# Designing a minibinder for biotinylated protein TB7.3

This site on the bacterial biotinylated protein TB7.3 mixes exposed methionines and other greasy side chains with acidic groups and open backbone. A binder has to cover the nonpolar surface while accommodating the polar groups around it. All structures and outcomes here are computed predictions, untested by experiment.

Target sequence: MAEIRAETAANVFQVTTHEGDRVDEGDTLLILEAMKMEVPVLTEDPGRVISVDVDEGDVVQEGDLLAVVE

Starting binder, a helical protein of 93 residues: SRNRLRFLINILERNFENIIEFRNEGVEEDDVEELEELLKFFRKQARKIRRRAERRAESDDDEEEVAELFEVLGRMEILADLIEDAIRRIRRQ

Predicted starting complex, target first:
Amino acid sequence: MAEIRAETAANVFQVTTHEGDRVDEGDTLLILEAMKMEVPVLTEDPGRVISVDVDEGDVVQEGDLLAVVE
Amino acid sequence: SRNRLRFLINILERNFENIIEFRNEGVEEDDVEELEELLKFFRKQARKIRRRAERRAESDDDEEEVAELFEVLGRMEILADLIEDAIRRIRRQ
């Protein structure tokens, strides 16, 4: 089980996965926006998306949970 | 898949345009900590691509995908260097 967390303050620009999706190593889970730059958030390991814990337009802080992949 | 890699390439191209505009508008000292956090987070994403690229190259499964993964990685590394350069410009002031 991998918890994917924000490591900088950002806005959630786009959520590209849903609960139940299968993902491979390096697949994009969502896109954050910070300082006018779009930052892809990638899964490290293959697995299934257990949850996506943010919605588009949310503001996140460092440490906030974004998604869980198992 | 090639569609997922093309999606990343498009994102990275927009970021190049945005970083150039950001640097033209001026980067303030107050931005340094956020830029450093952004750089660290972005490099973490690049390492995930590197890991995949290296694993796929070792297995010799799909030479075209491997080439695209290294292309994506190269673009991410250049962008990281541009962010780092922006930080250095502030610190030289």

Each round mutates the current lead, the best design so far. Target residues are marked as such; all others belong to the binder.

## The central strand and its flanks

Round 1. What follows from valine in place of Arg14, methionine in place of Leu38 and glutamate in place of Arg55? The arginines form salt bridges with target Glu38 and Glu25, and the leucine touches target Met37.

Prediction: Binding is greatly reduced. Met38 adds target Val39, but both bridges vanish and Glu55 faces a like charge, suggesting an electrostatic cost.

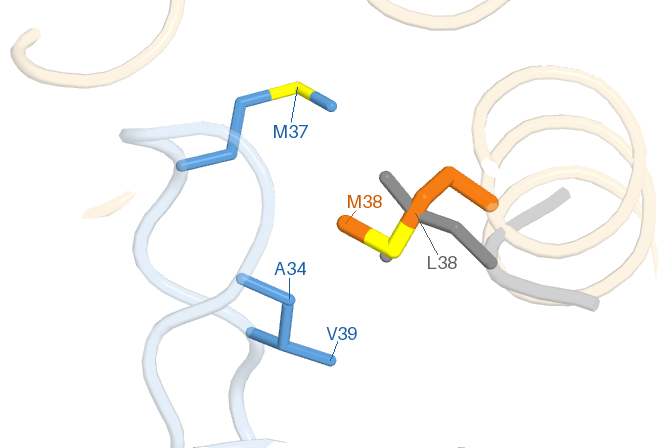
Methionine in place of Leu38 near target Ala34, Met37 and Val39, with the old side chain gray, the new orange and the target blue. Only one of the repeated predictions is pictured each time, with dashes for its possible hydrogen bonds; some don't hold up in repeat predictions, and the text doesn't count them.

Round 2. What about methionine in place of Glu34, phenylalanine in place of Glu37 and lysine in place of Arg52? The originals lie by target Met35, Glu62, and Glu25 with Asp27, respectively.

Prediction: Binding is essentially unchanged. Met34 and Phe37 reach target Thr8, perhaps offsetting the lost bridge to target Asp27.

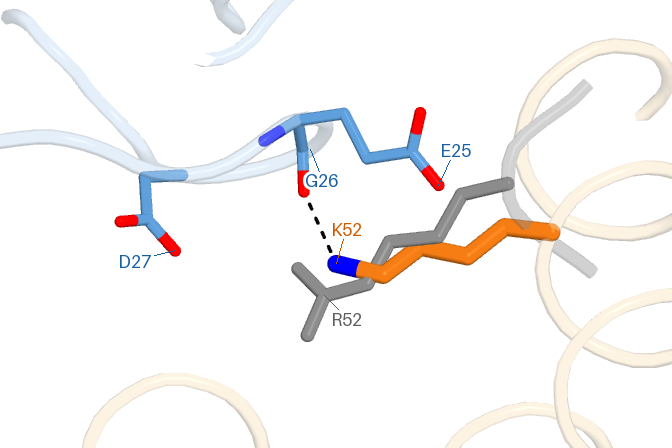
Lysine in place of Arg52 near target Glu25 and Asp27.

Round 3. How do phenylalanine in place of Leu8, lysine in place of Arg14 and leucine in place of Gln45 fare? The originals meet target Pro40, Glu38 and the Leu42 backbone.

Prediction: They reduce binding. Phe8 and Leu45 rest against target Leu42, but Lys14 forms no salt bridge, one plausible cost.

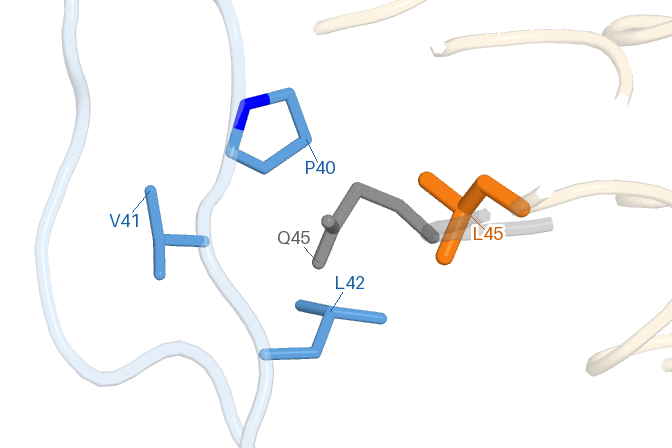
Leucine in place of Gln45 near target Pro40 and Leu42.

Round 4. What happens with lysine in place of Arg4, serine in place of Asn15 and alanine in place of Phe42? Arg4 pairs with target Asp27, Asn15 hydrogen-bonds to the target Glu38 backbone, and Phe42 grazes target Val39 and Pro40.

Prediction: Binding is sharply reduced, and no reliable bound arrangement emerges. Serine may be too short for the backbone bond, but there are no contacts to judge by.

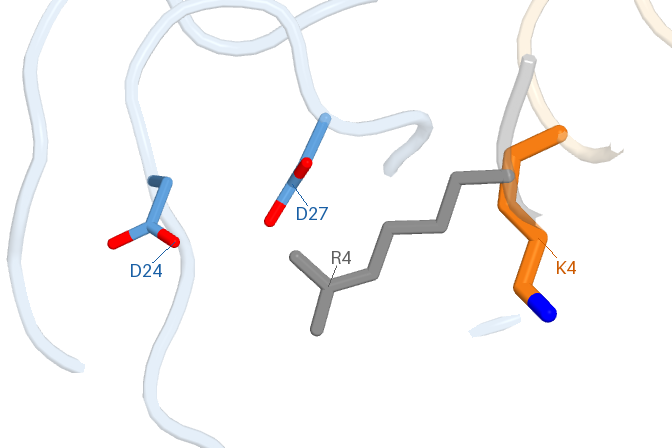
Lysine in place of Arg4, overlaid on the current lead's pose, near target Asp24 and Asp27.

## The acidic loops and neighboring strands

Round 5. What comes of lysine in place of Arg52 and histidine in place of Arg55? Both arginines contact target Glu25, and Arg52 also bridges to target Asp27.

Prediction: Binding is improved, and this becomes the current lead. Lys52 keeps those contacts, His55 hydrogen-bonds to target Glu25, and Arg51 gains a bridge to target Asp45. Smaller side chains may fit this loop better.

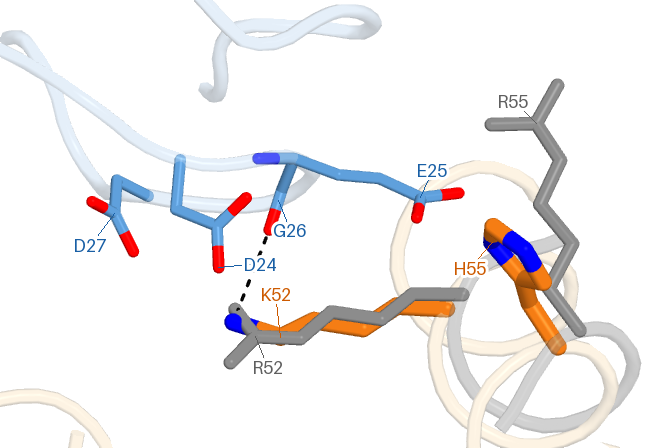
Lysine and histidine in place of Arg52 and Arg55 near target Glu25 and Asp27.

Round 6. What about arginine in place of Ile11, asparagine in place of Phe22 and glutamine in place of Arg51? Ile11 touches target Ile31 and Glu38, Phe22 covers target Met35, and Arg51 pairs with target Glu25, Glu44 and Asp45.

Prediction: Binding is reduced. Arg11 bridges to target Glu38, but Asn22 and Gln51 hardly reach the target, probably outweighing that gain.

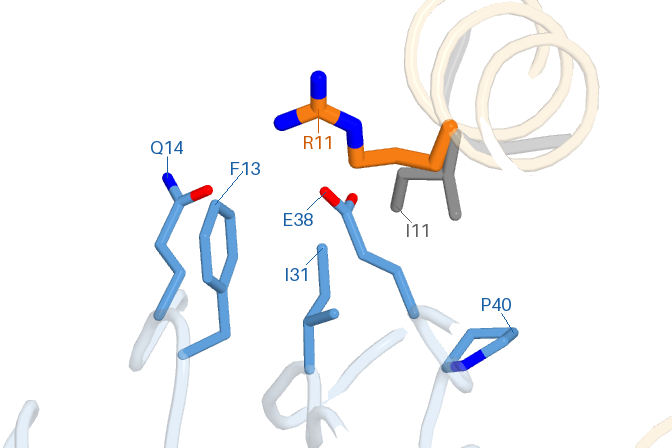
Arginine in place of Ile11 near target Ile31 and Glu38.

Round 7. How do tyrosine in place of Ile11, phenylalanine in place of Ile19 and histidine in place of Phe41 fare? The isoleucines touch target Ile31 and Met37, while Phe41 sits among target Glu7, Thr8, Leu32, Val39 and Val41.

Prediction: Together they greatly reduce binding, despite hydrogen bonds from Tyr11 to target Gln14 and from His41 to target Glu7 and the Pro40 backbone. The bulkier rings at 11 and 19 may fit poorly.

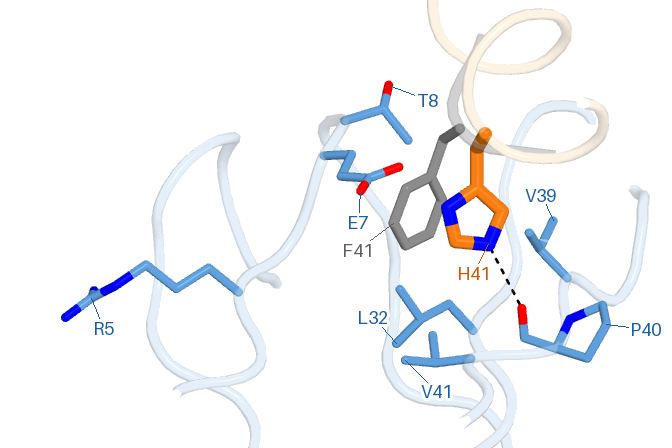
Histidine in place of Phe41 near target Glu7, Val39 and Pro40.

Round 8. What if histidine in place of Phe41 comes with lysine in place of Asn15 and serine in place of Glu34? Asn15 holds the target Glu38 backbone, and Glu34 touches target Met35.

Prediction: Binding is greatly reduced, and the binder cannot be placed reliably. Round 4 also replaces Asn15, hinting that its backbone bond anchors the complex.

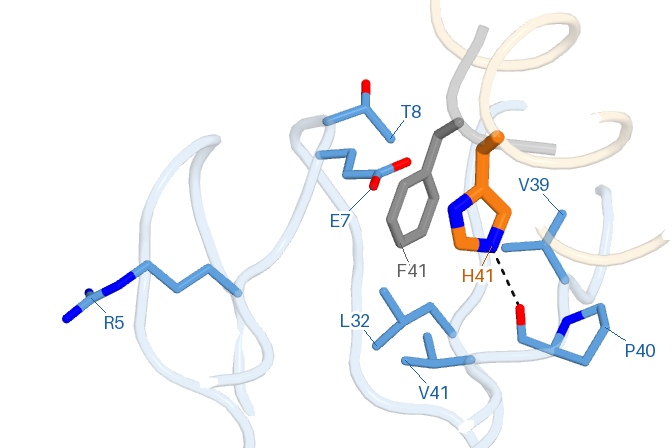
Histidine in place of Phe41 near target Glu7, Leu32 and Val41.

Round 9. What follows from arginine in place of Glu37, tyrosine in place of Phe41 and valine in place of Ile49? The originals lie by target Glu62, the Val39 patch and Leu42.

Prediction: The result is reduced binding. Arg37 hydrogen-bonds to target Thr8 and Tyr41 to the target Pro40 backbone. However, target Leu42 loses its contact with position 49 and its backbone bonds, which may loosen this edge.

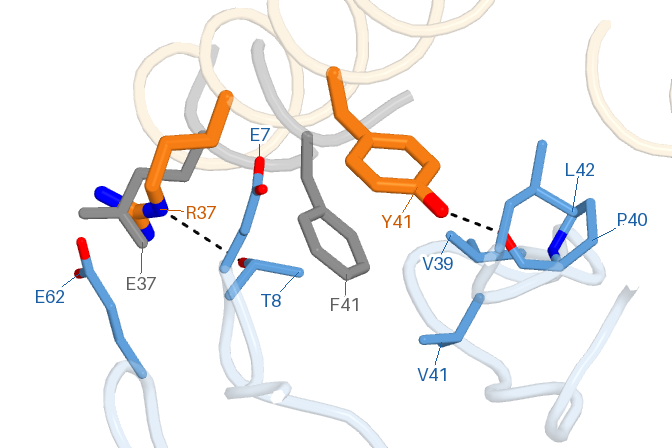
Tyrosine in place of Phe41 and arginine in place of Glu37 near target Thr8, Pro40 and Glu62.

Round 10. What about arginine in place of Glu25, isoleucine in place of Gln45 and asparagine in place of Lys52? The originals engage target Lys36, Leu42, and Glu25 with Asp27.

Prediction: Binding is strongly reduced. Ile45 shifts to target Pro40, and the bridges to target Lys36 and Asp27 disappear. These changes may add up, though none is isolated.

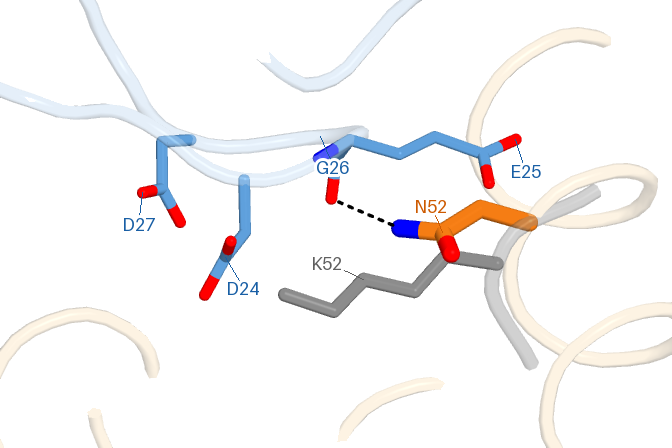
Asparagine in place of Lys52 near target Glu25 and Asp27.

## From the methionine turn to the acidic rim

Round 11. What happens with leucine in place of Phe7, lysine in place of Asn18 and phenylalanine in place of Glu34? Phe7 covers target Gln14, Thr16 and Ile31, Asn18 bonds to the target Lys36 backbone, and Glu34 touches target Met35.

Prediction: Binding is reduced. Leu7 still meets target Ile31 and Phe34 adds target Ala9 and Ala34, but Lys18 gives up the backbone bond, a possible cause.

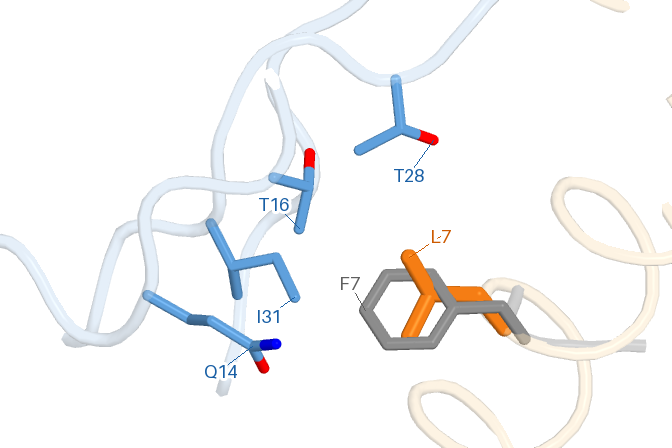
Leucine in place of Phe7 near target Thr28 and Ile31.

Round 12. How do tryptophan in place of Phe41, leucine in place of Gln45 and methionine in place of Ile83 fare? The originals meet the target's Val39 patch, Leu42 backbone and, faintly, Met37.

Prediction: They greatly reduce binding, although Trp41 reaches target Ala10 and Leu45 adds target Pro40. Tryptophan may be too bulky, or position 45 may prefer a polar group.

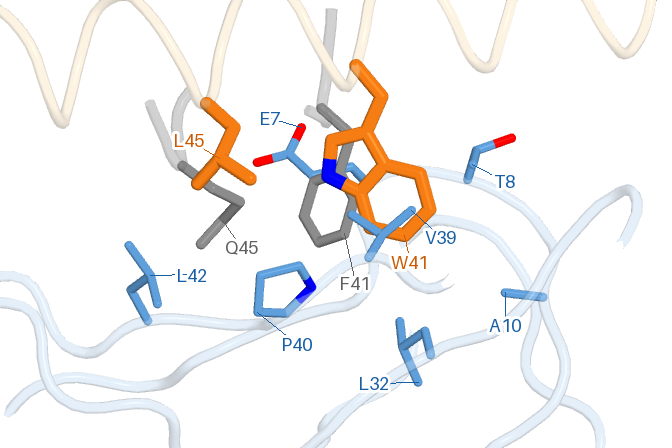
Tryptophan in place of Phe41 and leucine in place of Gln45 near target Ala10, Val39 and Leu42.

Round 13. What comes of tyrosine in place of Lys48 and phenylalanine in place of both Arg51 and Met76? Lys48 contacts target Leu42 and Glu44, Arg51 links the acidic loops, and Met76 grazes target Pro40.

Prediction: Binding is sharply reduced. Tyr48 hydrogen-bonds to target Glu44, but Phe51 merely leans on target Glu25. Losing the arginine's salt bridges is a likely cost.

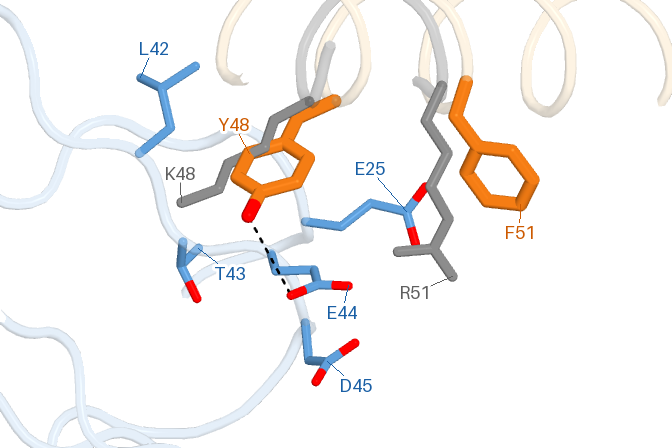
Tyrosine in place of Lys48 and phenylalanine in place of Arg51 near target Glu25, Glu44 and Asp45.

Round 14. What about arginine in place of Phe41 and asparagine in place of Lys52? The ring covers the target Val39 patch, and the lysine holds target Glu25 and Asp27.

Prediction: Binding is greatly reduced. Arg41 pairs with target Glu7 but covers less of the patch, while Asn52 nearly leaves the loop. Either could contribute.

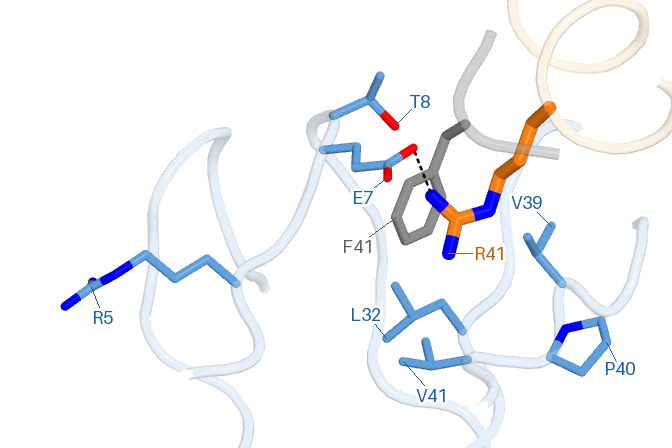
Arginine in place of Phe41 near target Glu7 and Val39.

Round 15. How do serine in place of Asn18, arginine in place of Glu37 and aspartate in place of Gln45 fare? The amides bond to the backbone of target Lys36 and Leu42, and Glu37 lies near target Glu62.

Prediction: They improve binding, and all three join the current lead. Ser18 keeps its backbone bond, while Asp45 retains only packing. Arg37 turns repulsion into a salt bridge with target Glu62, a plausible benefit absent in round 9.

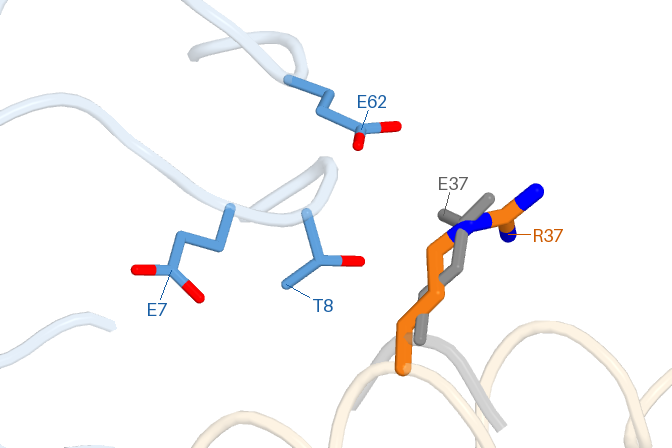
Arginine in place of Glu37 near target Thr8 and Glu62.

Round 16. What follows from arginine in place of Phe7, histidine in place of Phe41 and isoleucine in place of Lys48? The originals contact target Ile31, the Val39 patch, and Leu42 with Glu44.

Prediction: Binding is improved, and these mutations are kept. Arg7 makes no lasting contact, and Ile48 preserves packing without lysine's backbone bond. His41 bonds to target Glu7 and the Pro40 backbone and, unlike in round 7, still touches target Val41. Its value probably depends on the accompanying residues.

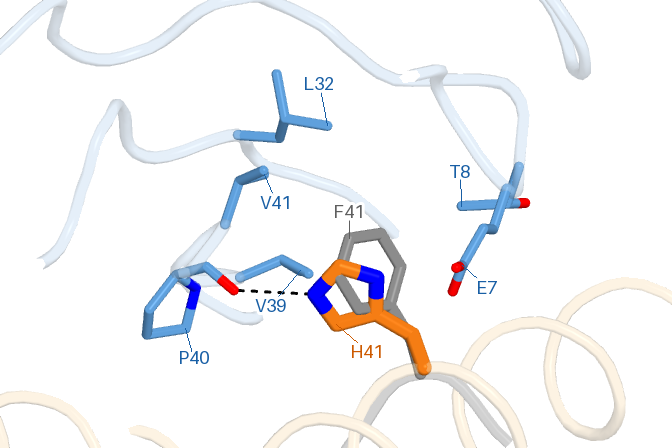
Histidine in place of Phe41 near target Glu7, Pro40 and Val41.

## The whole interface

The best design combines rounds 5, 15 and 16, and its predicted binding is greatly improved over the start.

Final sequence: SRNRLRRLINILERNFESIIEFRNEGVEEDDVEELERLLKHFRKDARIIRRKAEHRAESDDDEEEVAELFEVLGRMEILADLIEDAIRRIRRQ

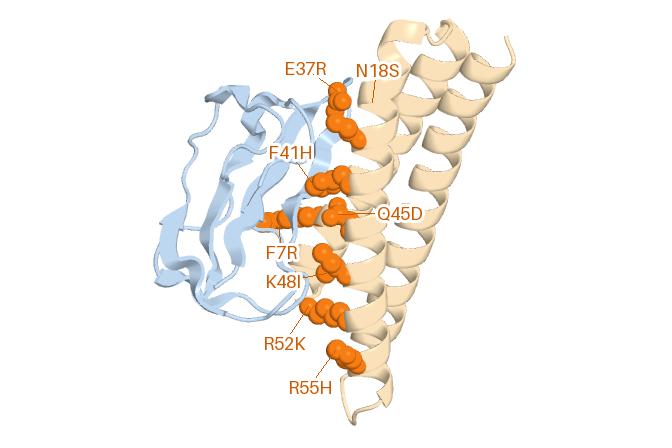
The final complex, with the target pale blue, the binder pale orange and the mutated side chains as orange spheres.

Because the mutations come in groups, preferences at single positions are inferences. The predictions favor a nonpolar center: Ile19, Phe22, Leu35 and Leu38 around target Met35 and Met37, Leu8 and Ile11 on target Pro40, and Ile49 on target Leu42. They also favor compact hydrogen-bonding groups, Asn15 and serine or asparagine at 18, against the target backbone.

Toward the target's acids, they favor positive side chains at 4, 14, 37, 51 and 52, with histidine at 55. Position 41 suits phenylalanine or, in some settings, histidine; 45 suits glutamine or aspartate; and 48 accepts lysine or isoleucine. The predictions argue against replacing Asn15, Arg14 or Arg51, larger side chains at 41, greasy ones at 45, asparagine at 52 and an acid at 55.